A tryptophan on a strand of the target, a putative bacterial NAD(P)H nitroreductase, offered its broad indole ring to a 63-residue minibinder. Every structure and binding outcome described here was computed, and none was measured.

Target sequence: MPTDFETITRIIKHRRSVFPPSFTSAAIPKELLSELLACAHTAPTHKLTQPWRFVVFREDGLPKLADHLAMLYKENTPAEQFIQKKYDNTREKVLQSGAVIAIVVSYSGAVPQWEELAATACAVQNLWLAASAAGIGGYWSSPGTVSAMGDFLALAGNEECLGFFYMGYHTEPPREANRRPLMAAIRWEEHG

Starting binder: MTELERAKMQRDEAVDELIEVEMILPGLVFASPNDPYMQRLKRRRGELNRKIAILRKKIKALS

The predicted pose of the binder on its target:
């Protein structure tokens, strides 16, 4: 039987971005989504500010988000530059997902903002690892339009959208990591 | 293949590549502004936008 160390290191090392075109139509049960978000909710943060907020789009929420994002593209694009296929693709990315989560940070004022941004990223990584272990692909996208999401998401003045986490069961085959060598990121301080 | 048909095909190919580039760019959350891969994708996005603009003008002139 694999140890917890062997299991968790395998899951961490296998996690990849999985893009919506490979997603299937299989629904993600709400109870499973709640459990994955419970994993995110265990992330550490200085003074336990717990700055992460999740706006979860699923089922009939997905067309609502899809329509809004496509309308933002249309409204922010001069008519002579508008590309119908980009409009359609914006909608399709959302509609083919099992869920899309708007990632929001709530800045408390109790700690430096970079700490709460980092804590929110830790929460998303926990979510991503748990989703991957359940066979659910994930893709975190932070397009320029996130700055225009405040009204649609009903964000408070101390809140910021960090983008969207697209989730879905998928057909993507396993693939090897492609990273620069680890040794370039390590300096051992073993002597005086 | 006519000049118009060729220009439309080239425009469509450039749009398809642009969509792929624009899916990857926002997915590099927390990437350094100086990251070489990020910089290559940004340059390619600019090239594709310029190419599409030229082709759309050419298509209008041939139509």
């Amino acid at each position: 039987m694999p140890t917890d160390f062997e299991t968790i290191t395998r899951i961490i090392k296998h996690r990849r971005s999985v893009f919506p075109p490979s997603f299937t139509s299989a629904a993600i049960p709400k109870e499973l989504l709640s459990e994955l978000l419970a994993c995110a909710h265990t992330a550490p943060t200085h003074k336990l500010t717990q700055p992460w907020r999740f706006v979860v789009f699923r089922e009939d929420g997905l067309p609502k988000l899809a329509d809004h994002l496509a309308m933002l593209y249309k409204e922010n694009t001069p008519a002579e530059q508008f590309i119908q296929k980009k409009y359609d693709n914006t909608r399709e990315k959302v509609l083919q997902s099992g869920a899309v989560i708007a990632i929001v940070v709530s800045y408390s004022g109790a700690v430096p903002q970079w700490e709460e941004l980092a804590a929110t990223a830790c929460a998303v990584q926990n979510l991503w690892l748990a989703a991957s272990a359940a066979g659910i692909g994930g893709y975190w996208s932070s397009p320029g339009t996130v700055s225009a999401m405040g009204d649609f998401l009903a964000l408070a003045g101390n809140e910021e959208c960090l983008g969207f986490f697209y989730m879905g069961y998928h057909t993507e085959p396993p693939r090897e990591a492609n990273r620069r060598p680890l040794m370039a990121a390590i300096r051992w301080e073993e002597h005086g | 293949m006519t000049e118009l048909e060729r220009a439309k095909m080239q425009r469509d190919e450039a749009v398809d590549e642009l969509i792929e580039v624009e899916m990857i760019l926002p997915g590099l959350v927390f990437a350094s502004p100086n990251d070489p891969y990020m910089q290559r994708l940004k340059r390619r996005r600019g090239e594709l936008n310029r190419k599409i603009a030229i082709l759309r003008k050419k298509i209008k002139a041939l139509s």

That tryptophan, Trp140, lay against the binder's loop. The binder's first helix ran past the target's Phe19, Tyr139, Lys85 and Lys86, while its second helix reached the target loop around Ile83. Each design added mutations to the template, the best binder so far, and was compared with it.

Glu22Leu+Pro26Ala was expected to reduce affinity sharply. In the starting binder, Glu22 formed a salt bridge with the target's Lys86, and Pro26 nestled against the target's Ser142 and Pro143. Leucine cannot pair with a charge, and alanine offers less surface, but the mutant could not be placed reliably enough to tell which mattered.

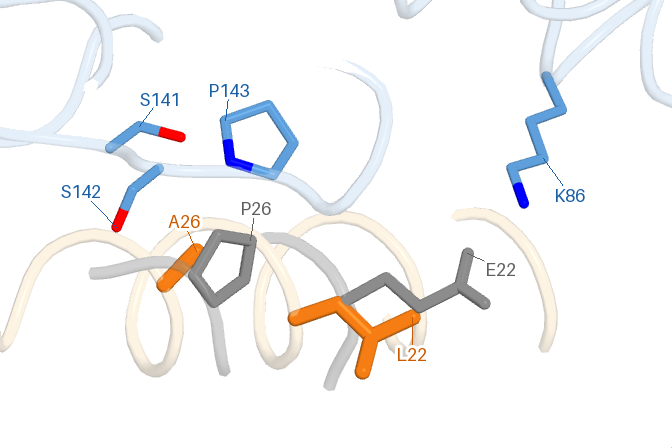
Glu22Leu and Pro26Ala near the target's Lys86, Ser142 and Pro143, with old side chains gray, new ones orange and target residues blue. Here and below, any dashes link polar atoms that lie close in one sampled model; the text counts only contacts that most of the models share.

With Pro26Asp+Val29Pro+Lys51Arg, affinity was expected to rise. Asp26 kept the backbone hydrogen bond to the target's Ser142, Pro29 replaced valine against the target's Trp140, and position 51 still had no lasting contact. Proline may have stiffened the loop, though the contacts did not explain the gain. This design became the template.

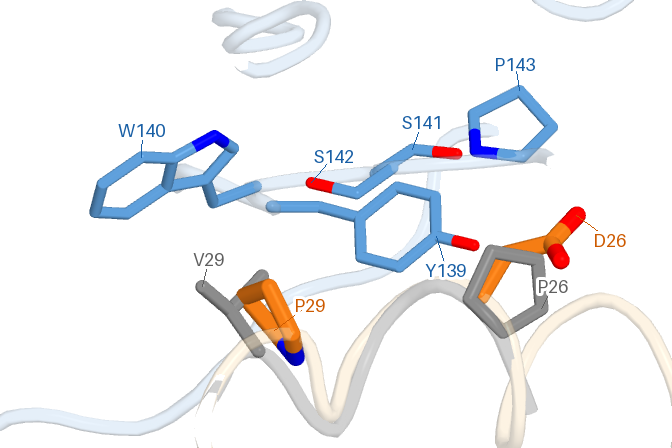
Pro26Asp and Val29Pro beside the target's Trp140, Ser142 and Pro143.

Asp16Asn+Glu22Asp+Gly27Ala brought a large expected drop in affinity. Asn16 traded a salt bridge with the target's Lys85 for a hydrogen bond, while Asp22 still paired with the target's Lys86. Ala27 pressed on the target's Phe19 and Tyr139, and the binder's Met23 lost its backbone hydrogen bond to that tyrosine.

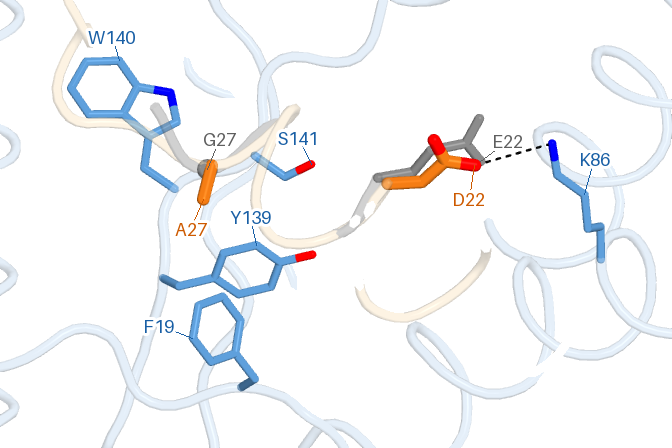
Gly27Ala and Glu22Asp with the target's Phe19, Lys86 and Tyr139.

Ile24Leu+Ile52Thr was expected to leave affinity about unchanged. Leu24 settled against the target's Phe19, which isoleucine had only grazed, but the smaller, polar Thr52 gave up most of its contact with the target's Ile83. A gain and a loss may have cancelled, and the template stayed.

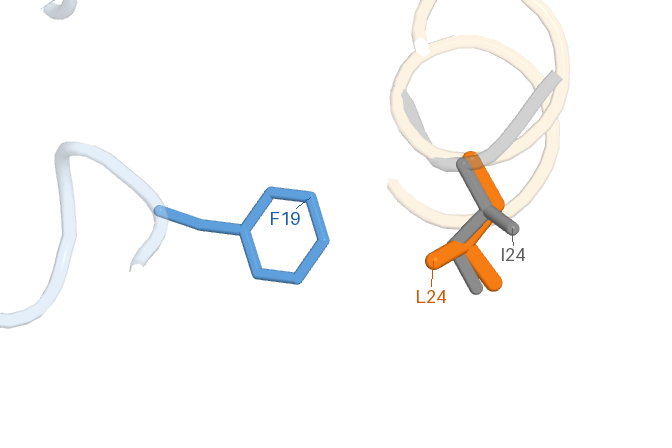
Ile24Leu next to the target's Phe19.

The pair Asp16Asn+Gly27Ala was expected to reduce affinity. The salt bridge to the target's Lys85 again became a hydrogen bond, and the binder's Met23 again lost its bond to the target's Tyr139, perhaps because the added methyl crowded it. The drop was smaller than with Glu22Asp included, suggesting that the shorter acid had added a cost there.

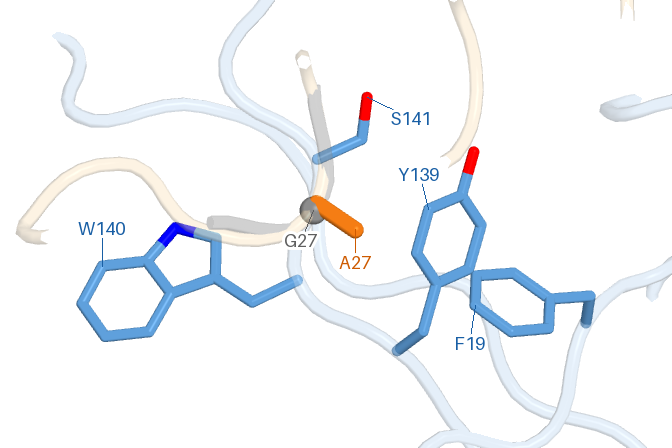
Gly27Ala among the target's Phe19, Tyr139 and Trp140.

For Asp16Asn+Leu18Phe+Asp26Ala, the expected affinity fell steeply. Phe18 gained packing on the target's Ile83, but Asn16 removed the charge facing the target's Lys85. Ala26 held the backbone bond to the target's Ser142 while losing touch with its Pro143. The new aromatic contact apparently could not make up for these losses.

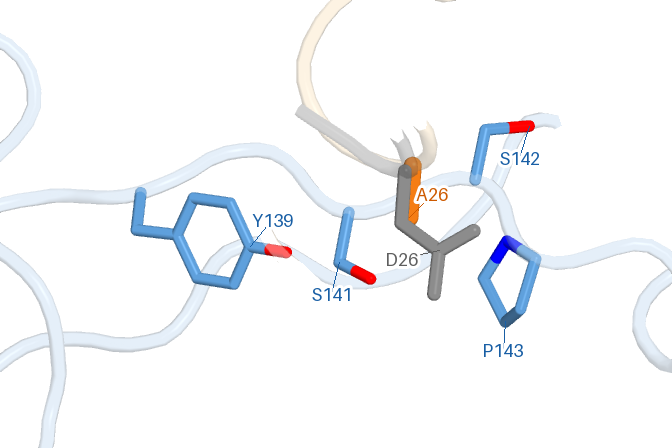
Asp26Ala near the target's Ser142 and Pro143.

Asp16Glu+Gly27Asn was expected to lower affinity. Glu16 preserved the salt bridge to the target's Lys85. Asn27 hydrogen-bonded to the target's Ser17 and leaned on its Tyr139, and the binder's Leu28 gained contacts too. The added contacts did not account for the decline, though a side chain in glycine's place may have strained the fit.

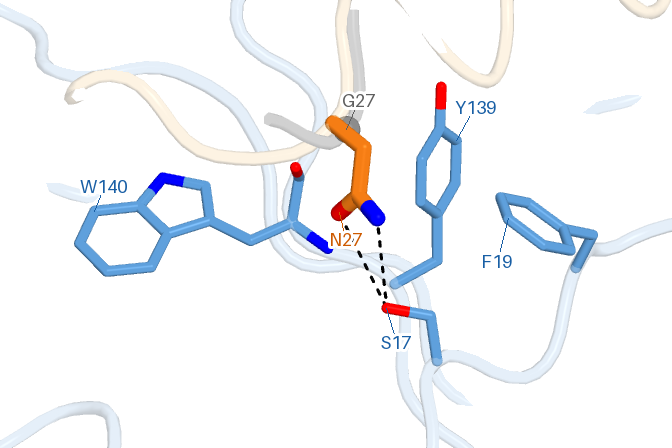
Gly27Asn with the target's Ser17, Phe19 and Tyr139.

A reduction in affinity was expected from Asp16Ala+Phe30Leu. Ala16 let go of the target's Lys85. Phe30 had rested on the target's Leu117, Ala121 and Trp140, whereas Leu30 held none of them, and the binder's Leu28 met Trp140 instead. That hydrophobic patch may suit a broad, flat ring.

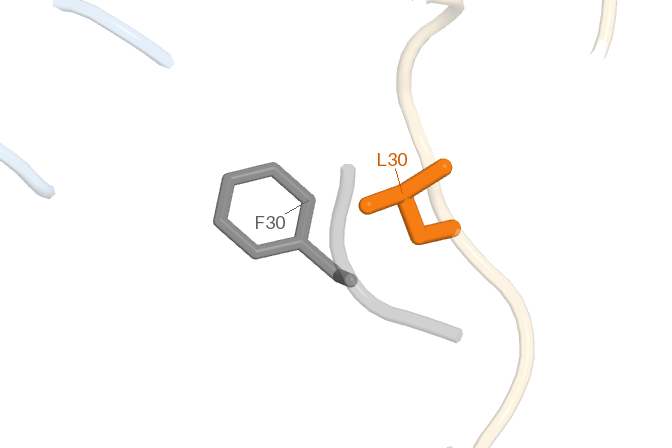
Phe30Leu, with the old binder laid onto the new pose and no target residue near enough to be drawn.

Arg11Tyr+Ile24Leu was expected to enhance affinity. Tyr11 brushed the target's Ile83, where arginine had made no stable contact, and Leu24 again lay against the target's Phe19. This time the binder kept Ile52, which may have let the leucine's packing pay off, although tyrosine could also have helped. Both mutations entered the template.

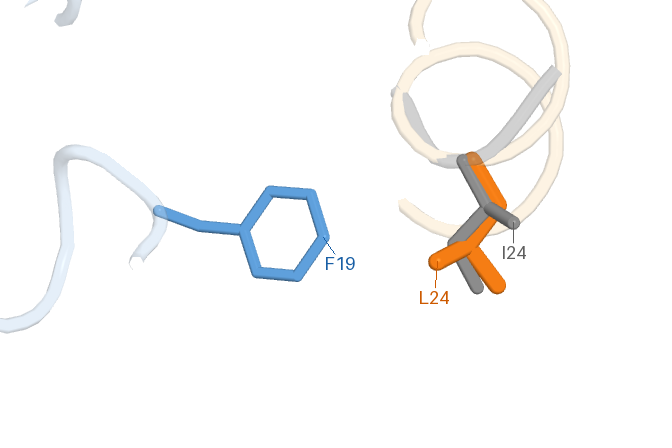
Ile24Leu beside the target's Phe19.

Asp26Phe+Asp35Gly+Pro36His lowered the expected affinity. Phe26 retained the backbone bond to the target's Ser142 but lost aspartate's packing on its Ser141. Gly35 gave up a marginal contact with the target's Arg180, and position 36 stayed off the interface. Removing a proline and adding a glycine may also have loosened the start of the second helix.

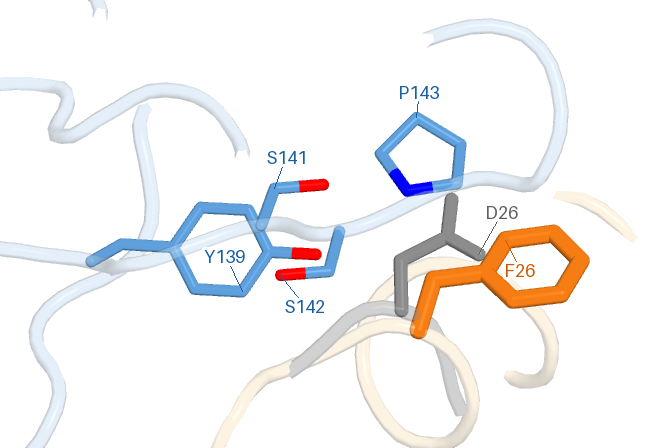
Asp26Phe near the target's Ser141, Ser142 and Pro143.

Asp26Phe+Asp35Met+Arg56Ala was expected to weaken affinity. Phe26 behaved as before, and Met35 found no partner. Arg56 had donated hydrogen bonds to the backbone of the target's Glu80 and Phe82, which alanine's methyl group could not supply.

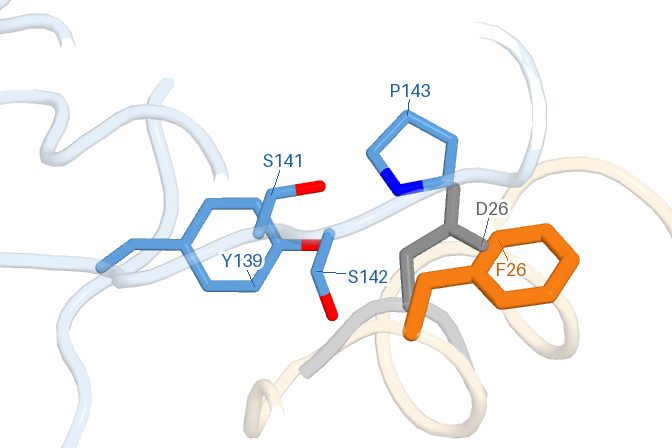
Asp26Phe alongside the target's Tyr139, Ser141 and Pro143.

Little change in affinity was expected for Glu22Asp+Tyr37Glu. Asp22 maintained the salt bridge with the target's Lys86, and neither residue at position 37 engaged the target. In this setting the shorter acid seemed adequate, but the template was kept.

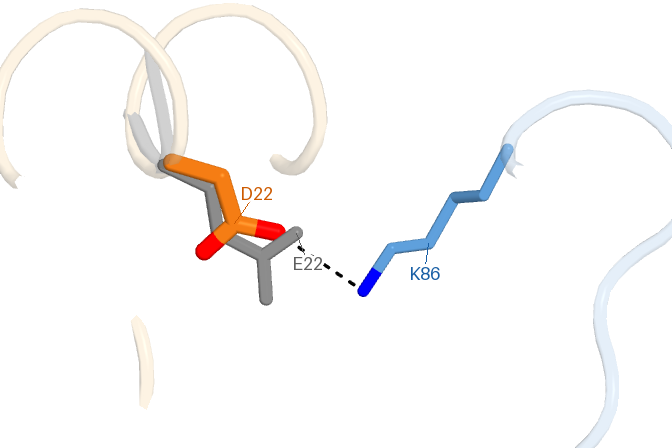
Glu22Asp facing the target's Lys86.

Asp16Ala+Leu18Phe+Glu22Ser was expected to diminish affinity. The salt bridges to the target's Lys85 and Lys86 both disappeared as the acids became small, neutral residues. Phe18 again reached the target's Ile83, but hydrophobic contact seemed a poor substitute for charge pairing.

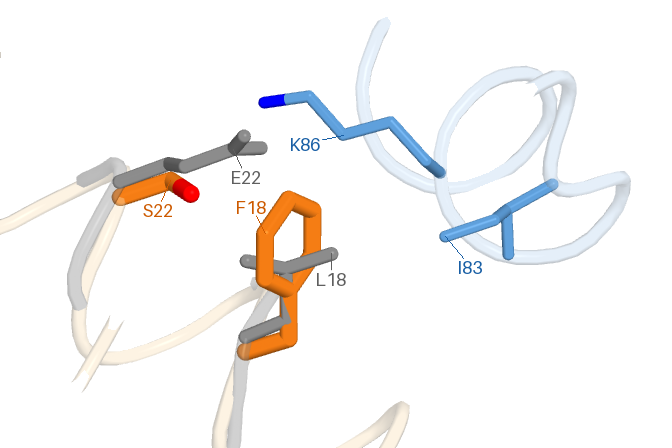
Leu18Phe and Glu22Ser with the target's Ile83 and Lys86.

Under Ile19Trp+Glu22Ser+Arg56Met, affinity was expected to decline. The bulky Trp19 extended to the target's Thr90 and Lys93 but left its Lys85. Ser22 lost the salt bridge, and Met56, with no side-chain donor, merely skimmed the target's Glu80 and Phe82. Those polar losses obscured any effect of the tryptophan itself.

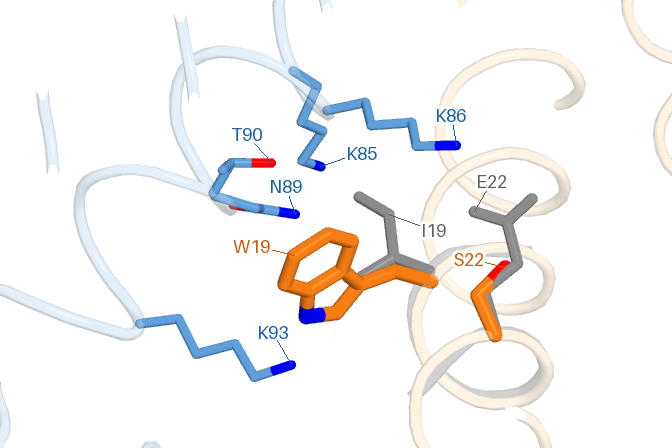
Ile19Trp and Glu22Ser near the target's Lys85, Lys86, Asn89, Thr90 and Lys93.

Asp12Gln+Phe30Tyr was expected to reduce affinity. Position 12 remained at the fringe of the target's Lys85, whereas Tyr30 lost phenylalanine's hold on the target's Leu117 and Trp140. The added hydroxyl was the likelier cause, since a polar tip is costly to bury among hydrophobic side chains.

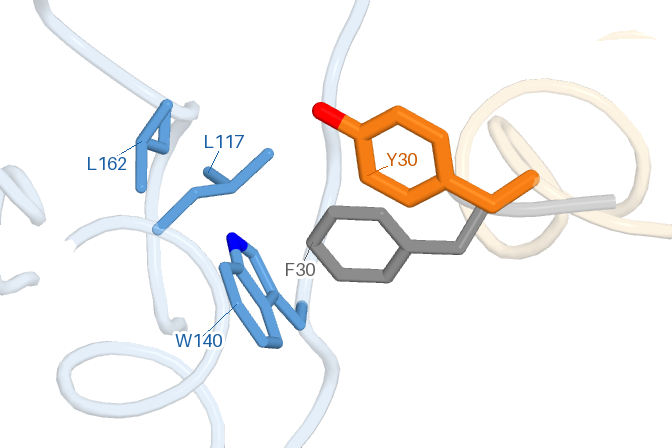
Phe30Tyr with the target's Leu117, Trp140 and Leu162.

A large loss of affinity was expected with Glu22Trp+Gly27Phe+Asp35Trp. Trp22 lay along the target's Lys86 without pairing its charge, Phe27 pushed against the target's Ser17 and Tyr139, and Trp35 made no lasting contact. The binder's Ile52 also left the target's Ile83, suggesting that the added bulk had shifted the binder.

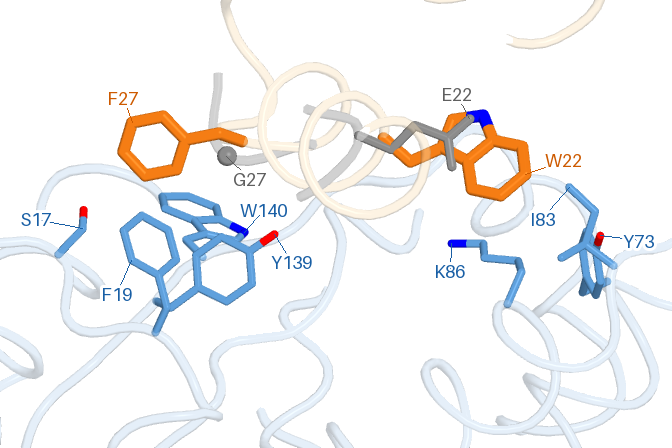
Gly27Phe and Glu22Trp among the target's Ser17, Phe19, Lys86 and Tyr139.

Tyr11Leu+Glu22Arg+Asp35Glu was expected to cut affinity severely. Arg22 put a positive charge next to the target's Lys86, probably turning attraction into repulsion. Leu11 fell away from the target's Ile83, and Glu35 remained peripheral. The binder's Phe30 and Ile52 also lost packing, although its Asp12 gained a salt bridge to the target's Lys85.

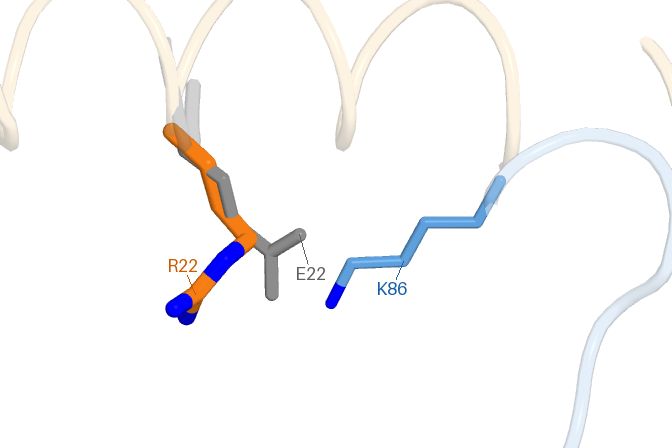
Glu22Arg next to the target's Lys86.

Asp12Lys+Arg56Glu gave a lower expected affinity. Lys12 lost a faint contact with the target's Lys85. Glu56 could not donate hydrogen bonds to the target's backbone carbonyls, and it brought a negative charge near the target's Glu80.

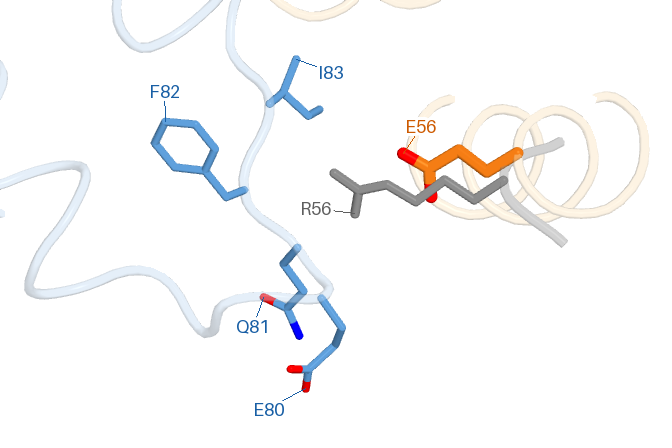
Arg56Glu beside the target's Glu80, Gln81 and Phe82.

The best design overall was therefore the starting binder with Arg11Tyr+Ile24Leu+Pro26Asp+Val29Pro+Lys51Arg. It had a confidently modelled interface and was expected to enhance affinity greatly over the start.

Final binder: MTELERAKMQYDEAVDELIEVEMLLDGLPFASPNDPYMQRLKRRRGELNRRIAILRKKIKALS

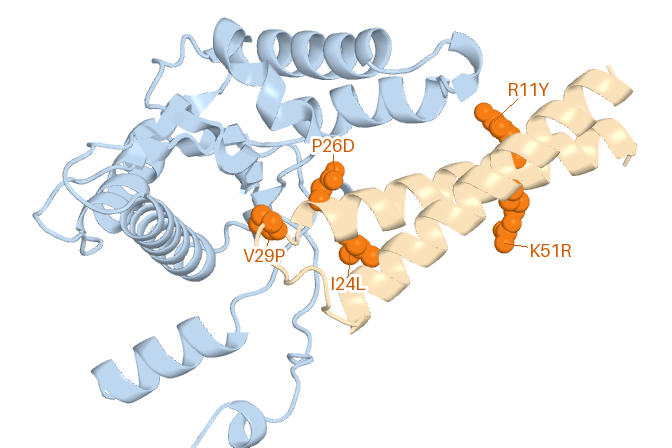
The whole final complex, with the target pale blue, the binder pale orange and the side chains that differ from the start as orange spheres.

The predictions favored acids at binder positions 16 and 22, facing the target's Lys85 and Lys86, and arginine at 56 to bond with the backbone of its Glu80 and Phe82. They favored hydrophobic binder residues around these: Val15, Ile19 and Ile52 along the target's Ile83 and the lysines, Met23 and Leu24 on its Phe19, and Phe30 on its Leu117 and Trp140. Binder position 26 supplied a backbone bond to the target's Ser142, and the best design had aspartate there, with glycine at 27 and proline at 29.

The predictions disfavored a neutral or positive residue opposite either lysine, a side chain at 27, leucine or tyrosine at 30, and loss of the donor at 56. Because mutations always came in groups, these preferences were inferences, strongest where different substitutions at a position pointed the same way.